Engineer: A tyrosine on a target helix lies against the starting binder's sheet. The target is lactate utilization protein B/C from a Chitinophagaceae bacterium, possibly just one domain: MSAREQILEAVTRANANRNRTALPAFSYTAIQYTDLVAQFTEVLERIGAAVTVVDSLLVVKQWLQALPIGKTSVYIQPNLMYSFDTAYLYQVDVAAMHGTIAVAENGAIWLPESNMGNRMLPFSTQQLVLIIAQQDIVHNMQEAYQYIDTSAQGYGVFIAGPSKTADIEQSLVIGAHGPIAMQVFIIKQVL

The starting design is a 64-residue minibinder: MITILESTVVAGRYRVNILNIEKDGKEFYALEIRDLKDRNEQLITGVFKDEDSPELLEFLDLYP

Co-folded model of the target and the binder:
Amino acid sequence: MSAREQILEAVTRANANRNRTALPAFSYTAIQYTDLVAQFTEVLERIGAAVTVVDSLLVVKQWLQALPIGKTSVYIQPNLMYSFDTAYLYQVDVAAMHGTIAVAENGAIWLPESNMGNRMLPFSTQQLVLIIAQQDIVHNMQEAYQYIDTSAQGYGVFIAGPSKTADIEQSLVIGAHGPIAMQVFIIKQVL
Amino acid sequence: MITILESTVVAGRYRVNILNIEKDGKEFYALEIRDLKDRNEQLITGVFKDEDSPELLEFLDLYP
Repeated sequence: MSAREQILEAVTRANANRNRTALPAFSYTAIQYTDLVAQFTEVLERIGAAVTVVDSLLVVKQWLQALPIGKTSVYIQPNLMYSFDTAYLYQVDVAAMHGTIAVAENGAIWLPESNMGNRMLPFSTQQLVLIIAQQDIVHNMQEAYQYIDTSAQGYGVFIAGPSKTADIEQSLVIGAHGPIAMQVFIIKQVL
Repeated sequence: MITILESTVVAGRYRVNILNIEKDGKEFYALEIRDLKDRNEQLITGVFKDEDSPELLEFLDLYP
């Protein structure tokens, strides 16, 4: 049975459990950290992402504009509708977009669909640039799930680090087409 | 409220958790996948409004 089939079977079992309504709650263990930025940075760098703290979004946009002329880059504004040709998506060298939750325990960054431009873009780009606000870093996944904006409805993903490069078969999730490189910009909280 | 609906190991490598998350009278679902062979237990999670949503199938197609 393939990994995909095993996952779909698990979804079917989970759906059956939901319909019974009487499942016991299982508390998700909630680890906490003294310094969220330091922990988040350490984890991300350990899993292969570059992390830079900046004073403003302007710095990030200038960084994108300074890329070599031969690089195709795109900055995705949150909640703006985009219409991308599929061929263009595979030609994007650098895609920059906003995460809305960052998780210190594992380096995960939440991308709602409305911030992706296209559902494929975070996974089709060569380099993924994720922009988060320092105040949006939370301790753990349990806390992160409580901050997901349910008013946005639909789809989103947590992504932790770049794809494992030349050996795509090793990862069901980071799979055949994830980004080879990841740069994270943390916009510093103004005190 | 977060409830684990299912937890299983897939392909002898990935811990797969299926979560129900209830907030503000709405509920949604998360498919957490942890690579147990990765020393850092690297995680990716797709979040969906429904278990049967087309977004789930699309997510799985992006990660064969």

Analyst: That tyrosine is Tyr145. Structures and outcomes here are all computed, with each replacement's effect inferred from a predicted interface rather than measured.

Engineer: Take leucine in place of Val16 and isoleucine in place of Lys23, on the binder's second strand. The valine touches target Ile7, and the lysine hydrogen-bonds to target Gln146's backbone. Stronger or weaker than the start?

Analyst: Neither; predicted binding is equivalent, so the start stays. Leu16 still meets Ile7, while Ile23 rests against target Tyr145 and Gln146 without the hydrogen bond. Other contacts with Tyr145 disappear, so gains and losses may cancel.

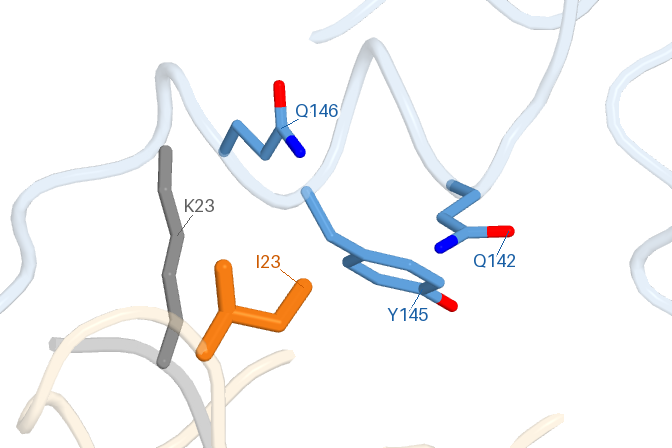
Isoleucine (orange) in place of Lys23 (gray) near target Gln142, Tyr145 and Gln146 (blue), with the old binder laid onto the new pose. These views use one predicted model apiece and draw its polar contacts as dashes; the discussion ignores those that don't recur across predictions.

Engineer: Do proline in place of loop residue Glu51 and alanine in place of helix residue Glu55 change binding? The glutamates form salt bridges with target Arg18 and Arg119, respectively.

Analyst: Yes, this mutant is predicted to bind more strongly and becomes the best design so far. Both bridges go, but Pro51 keeps contact with target Asn15, and Ala55 with target Tyr155. Proline may stiffen the loop and alanine favors helices, though this pairing can't separate their effects.

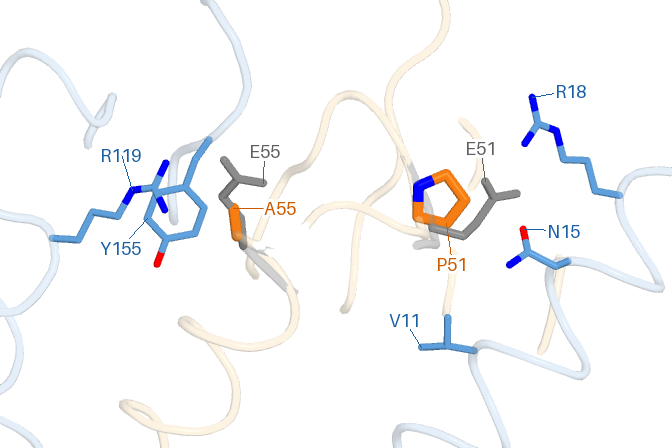
Proline in place of Glu51 and alanine in place of Glu55, with target Asn15, Arg18, Arg119 and Tyr155.

Engineer: Categorise lysine in place of Gln42, a loop residue hydrogen-bonded to the target backbone at Ile47, Ala160 and Pro162.

Analyst: Affinity-neutral in the prediction, and not kept. Lysine retains the bond to Pro162 and touches Ala160. A salt bridge from binder Asp38 to target Lys164 may offset the lost bonds.

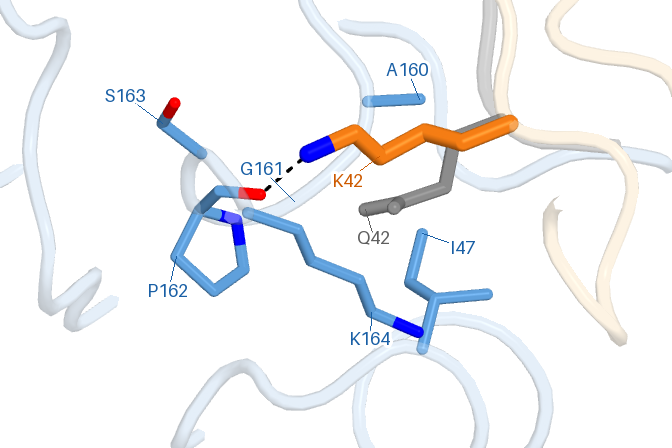
Lysine in place of Gln42, with target Ile47, Ala160, Pro162 and Lys164.

Engineer: Does valine in place of Ile2 make a better or worse binder? This first-strand isoleucine sits against target Phe26, Tyr28 and Tyr145.

Analyst: A worse one, as modelled, so Ile2 stays. The mutant has no reliable placement from which to read contacts. Valine, a carbon shorter, may fill that aromatic cluster less well.

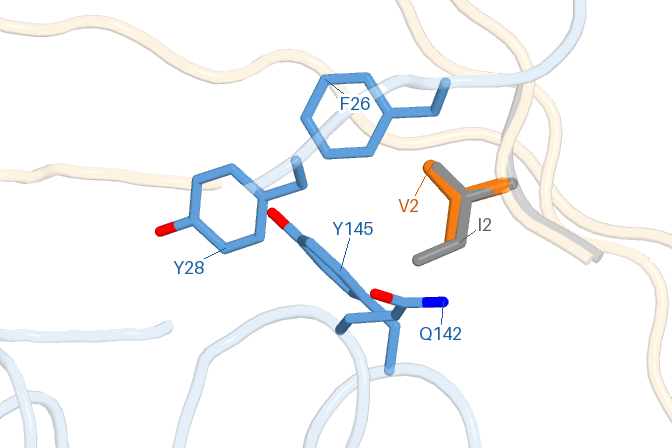
Valine in place of Ile2, with target Phe26, Tyr28 and Tyr145.

Engineer: Verdict on valine in place of Ile21, which touches target Tyr145 from the second strand?

Analyst: Computed to be neutral, and not adopted. Valine still reaches the ring, so the extra carbon seems dispensable here.

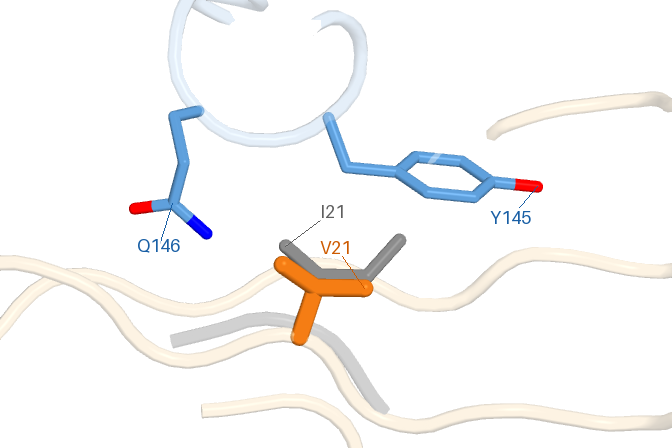
Valine in place of Ile21, with target Tyr145 and Gln146.

Engineer: With glutamate in place of Pro51, which lies against target Asn15, is the mutant a stronger or weaker candidate?

Analyst: Weaker than the best design so far, the prediction suggests, and its position on the target is uncertain. We keep proline. This isolates its contribution when Ala55 is present, perhaps through holding the loop in shape.

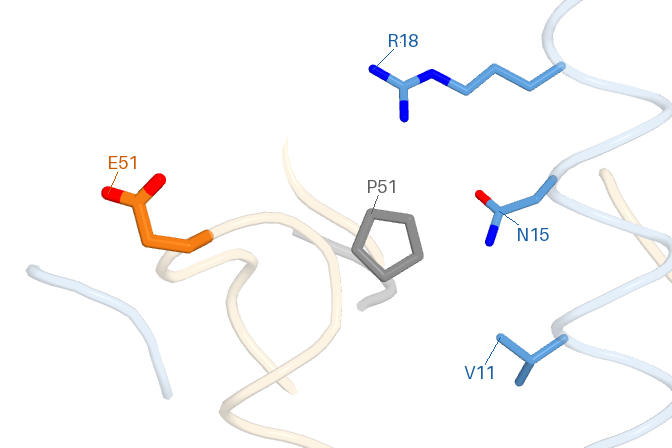
Glutamate in place of Pro51, laid onto the earlier design's pose, with target Val11, Asn15 and Arg18.

Engineer: Does arginine in place of Ile2, amid target Phe26, Tyr28 and Tyr145, alter binding?

Analyst: Yes, expected binding is weaker, with no dependable pose, so it is dropped. Since both a shorter and a long, charged side chain fare worse, the rings probably favor isoleucine's size and nonpolar surface.

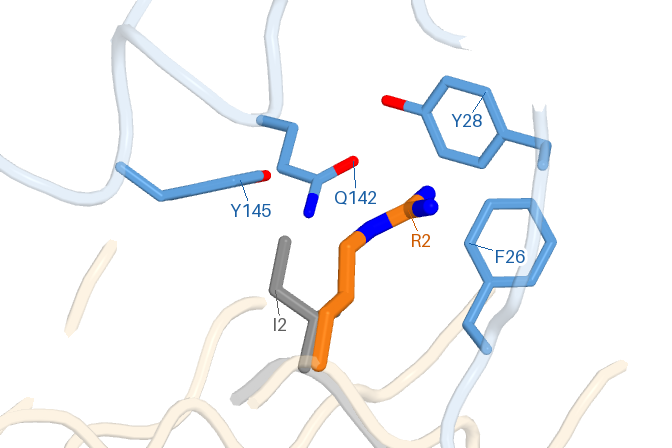
Arginine in place of Ile2, with target Phe26, Tyr28 and Tyr145.

Engineer: Classify arginine in place of Lys26, a third-strand residue with no consistent target contact.

Analyst: Predicted to be affinity-neutral, so lysine remains. Arginine only grazes target Ser151, and exchanging positive side chains at the rim probably changes little.

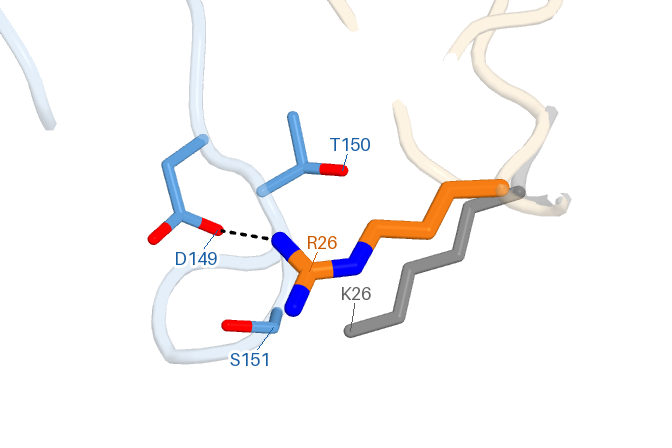
Arginine in place of Lys26, with target Asp149, Thr150 and Ser151.

Engineer: Consider glutamine in place of third-strand Phe28 and isoleucine in place of fourth-strand Thr45. The phenylalanine brushes target Thr150; the threonine pairs backbone to backbone with target Phe158. Better or worse?

Analyst: A far better binder by prediction, and now the best design so far. Gln28 hydrogen-bonds to the backbone of target Ile148 and Thr150, and to Thr150's side chain. Ile45 preserves the strand pairing and adds contact with target Met141. Each seems suited to its surroundings, polar and nonpolar respectively, but they share the credit for now.

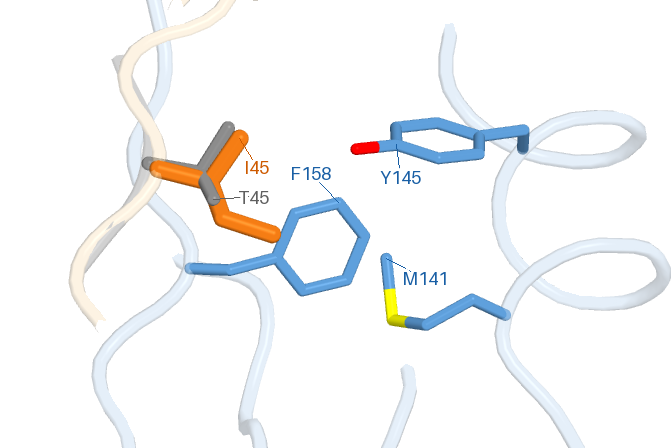
Isoleucine in place of Thr45, with target Met141, Tyr145 and Phe158.

Engineer: Your verdict on tyrosine in place of Asp52, a loop residue hydrogen-bonded to target Asn15?

Analyst: Beneficial, as computed, and carried forward. Tyrosine also hydrogen-bonds to Asn15 and packs against it too, so the ring plausibly adds contact area without sacrificing the polar interaction.

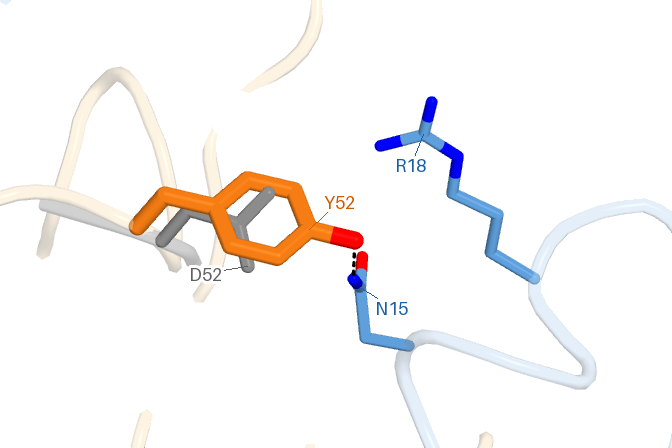
Tyrosine in place of Asp52, with target Asn15 and Arg18.

Engineer: Stronger or weaker with glutamine in place of Ala55, where the binder's helix meets target Tyr155?

Analyst: Far weaker in the prediction, so alanine stays. Glutamine touches Tyr155 and target Arg119, but binder Leu31 and Ile33 lose contact with target Val11 and Ile7. A long polar side chain may disturb the fit, which would also be consistent with the earlier gain when Glu55 was among the residues replaced.

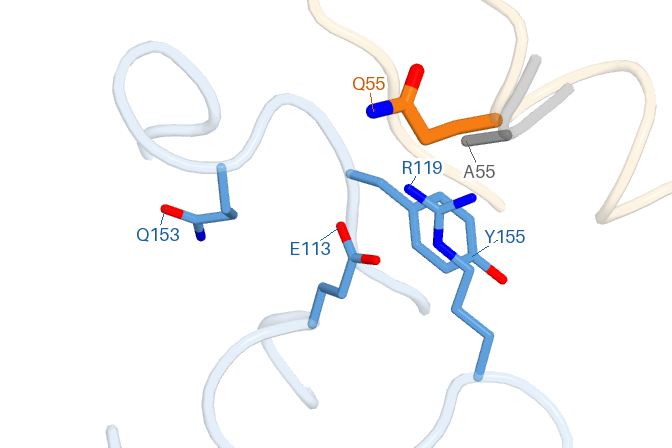
Glutamine in place of Ala55, with target Arg119 and Tyr155.

Engineer: Is binding any different with aspartate in place of Asn40 and alanine in place of Pro64? The loop asparagine hydrogen-bonds to target Ile47's backbone and touches target Lys164. The terminal proline skims the target's first residues and Gly175.

Analyst: Yes, modelled binding is much weaker, and neither is kept. Asp40 touches Ile47 without the bond, while Ala64 only brushes target Ile7 and Val173. Aspartate lacks asparagine's hydrogen-bond donor, which may matter, but either replacement could be responsible.

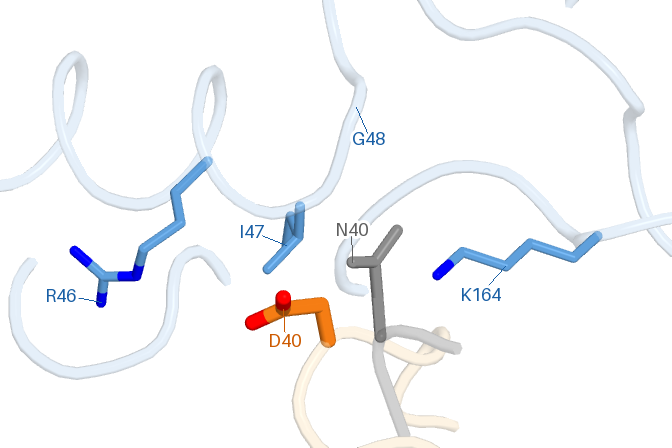
Aspartate in place of Asn40, with target Arg46, Ile47 and Lys164.

Engineer: Categorise phenylalanine in place of Gln28, which hydrogen-bonds to target Ile148 and Thr150.

Analyst: Sharply affinity-reducing, by prediction, so glutamine stays. Phenylalanine touches Ile148 but makes none of those bonds. This reversal shows that Gln28 matters individually, probably because its amide satisfies the target loop's polar groups.

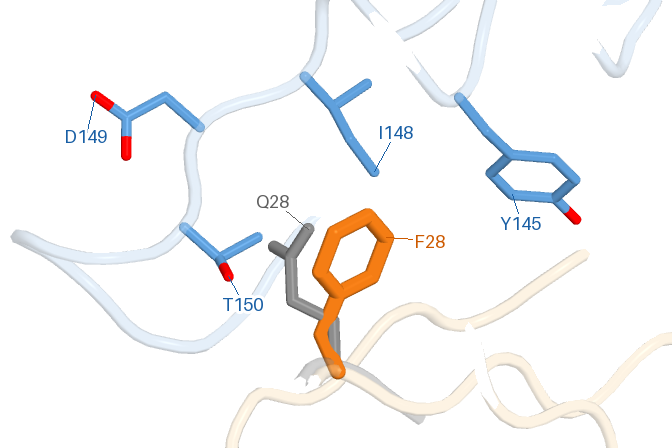
Phenylalanine in place of Gln28, with target Ile148, Asp149 and Thr150.

Engineer: Better or worse with serine in place of Ile45, the strand residue against target Met141 and Phe158?

Analyst: A much worse predicted binder, so isoleucine remains. Serine keeps the backbone pairing and even hydrogen-bonds to target Tyr145, yet loses Met141. The original threonine also lacked that contact, suggesting that nonpolar bulk is worth more here than a hydroxyl.

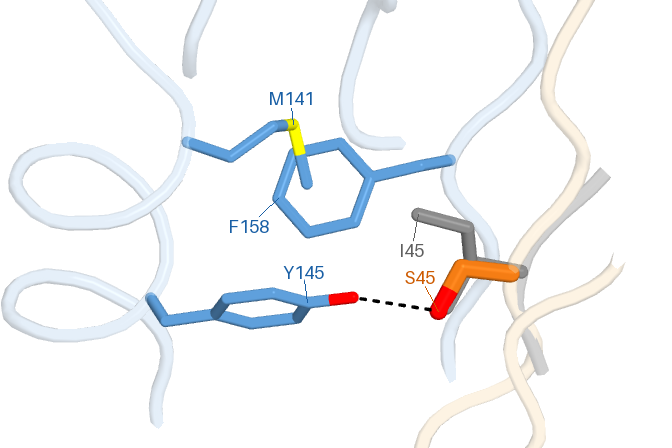
Serine in place of Ile45, with target Met141, Tyr145 and Phe158.

Engineer: Verdict on serine in place of Phe48, which lies against target Tyr155 from the fourth strand?

Analyst: Computed to be highly detrimental, and set aside. Serine makes only glancing contact with target Thr150, Gly154 and Tyr155. The likely cost is losing the packing between aromatic rings.

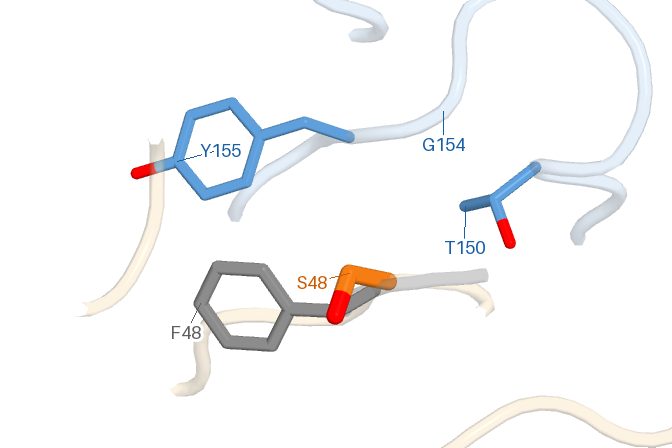
Serine in place of Phe48, with target Thr150, Gly154 and Tyr155.

Engineer: Is the mutant with alanine in place of Leu60 stronger or weaker? That helix leucine contacts target Arg4, Ile7 and Leu8.

Analyst: Stronger, the prediction indicates, making it the best design so far. Alanine retains only Leu8, while binder Leu56 gains contact with target Val11. The helices may settle together more comfortably, though the contacts alone don't explain the gain.

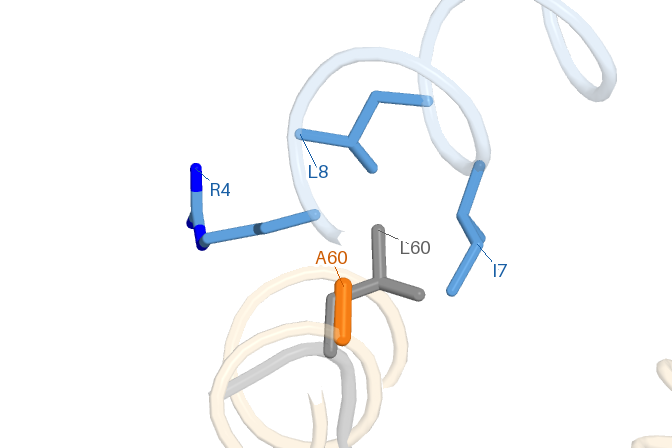
Alanine in place of Leu60, with target Arg4, Ile7 and Leu8.

Engineer: Do phenylalanine in place of Val47 and histidine in place of Leu57 affect binding? The strand valine pairs with target Gly156 and touches target Trp110, Ile148, Thr150 and Phe158. The helix leucine touches target Leu8 and has a backbone hydrogen bond to target Arg4.

Analyst: Yes, predicted binding is far weaker, so both are dropped. His57 keeps Leu8 but loses the Arg4 bond. Phe47 keeps the pairing and trades Thr150 for target Tyr145, which loses its contacts with binder Leu19, Ile21 and Glu32. The ring may crowd that tyrosine, but histidine's share is unknown.

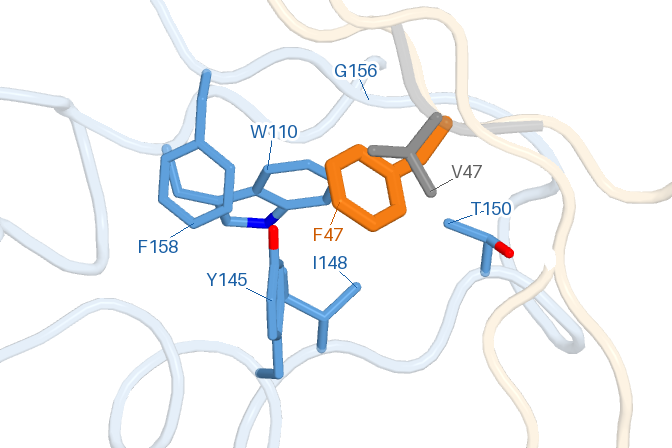
Phenylalanine in place of Val47, with target Trp110, Tyr145, Ile148 and Phe158.

Engineer: Which design comes out best overall?

Analyst: The one carrying Gln28, Ile45, Pro51, Tyr52, Ala55 and Ala60. It is predicted to bind far better than the start, with a confidently modelled interface. Its sequence is: MITILESTVVAGRYRVNILNIEKDGKEQYALEIRDLKDRNEQLIIGVFKDPYSPALLEFADLYP

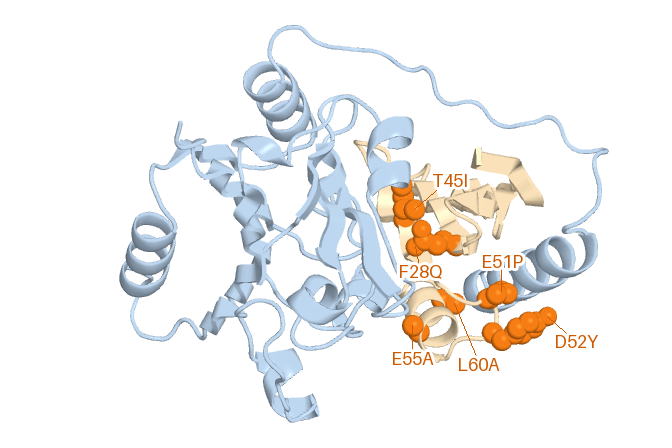
The whole final complex, with the target pale blue, the binder pale orange and side chains that differ from the start as orange spheres.

Engineer: What does this target want from a binder?

Analyst: The predictions favor a strand that pairs with the target backbone at Gly156, Phe158 and Ala160 and presents nonpolar side chains. Binder Ile45 reaches target Met141, Val47 sits by target Trp110, and aromatic Phe48 meets target Tyr155. Nearby, binder Ile2 fits the aromatic cluster around target Tyr145, and Gln28 supplies an amide for the target's loop at Ile148 and Thr150.

They also favor proline at binder position 51 and tyrosine at 52, beside target Asn15, with small alanines at helix positions 55 and 60. Binder positions 21, 26 and 42 tolerate the replacements tried, as do 16 and 23 together.

They disfavor valine or arginine at binder position 2, phenylalanine at 28, serine at 45 or 48, glutamate at 51 and long polar side chains at 55. Asp40 with Ala64, and Phe47 with His57, are disfavored as pairs, with individual blame unresolved.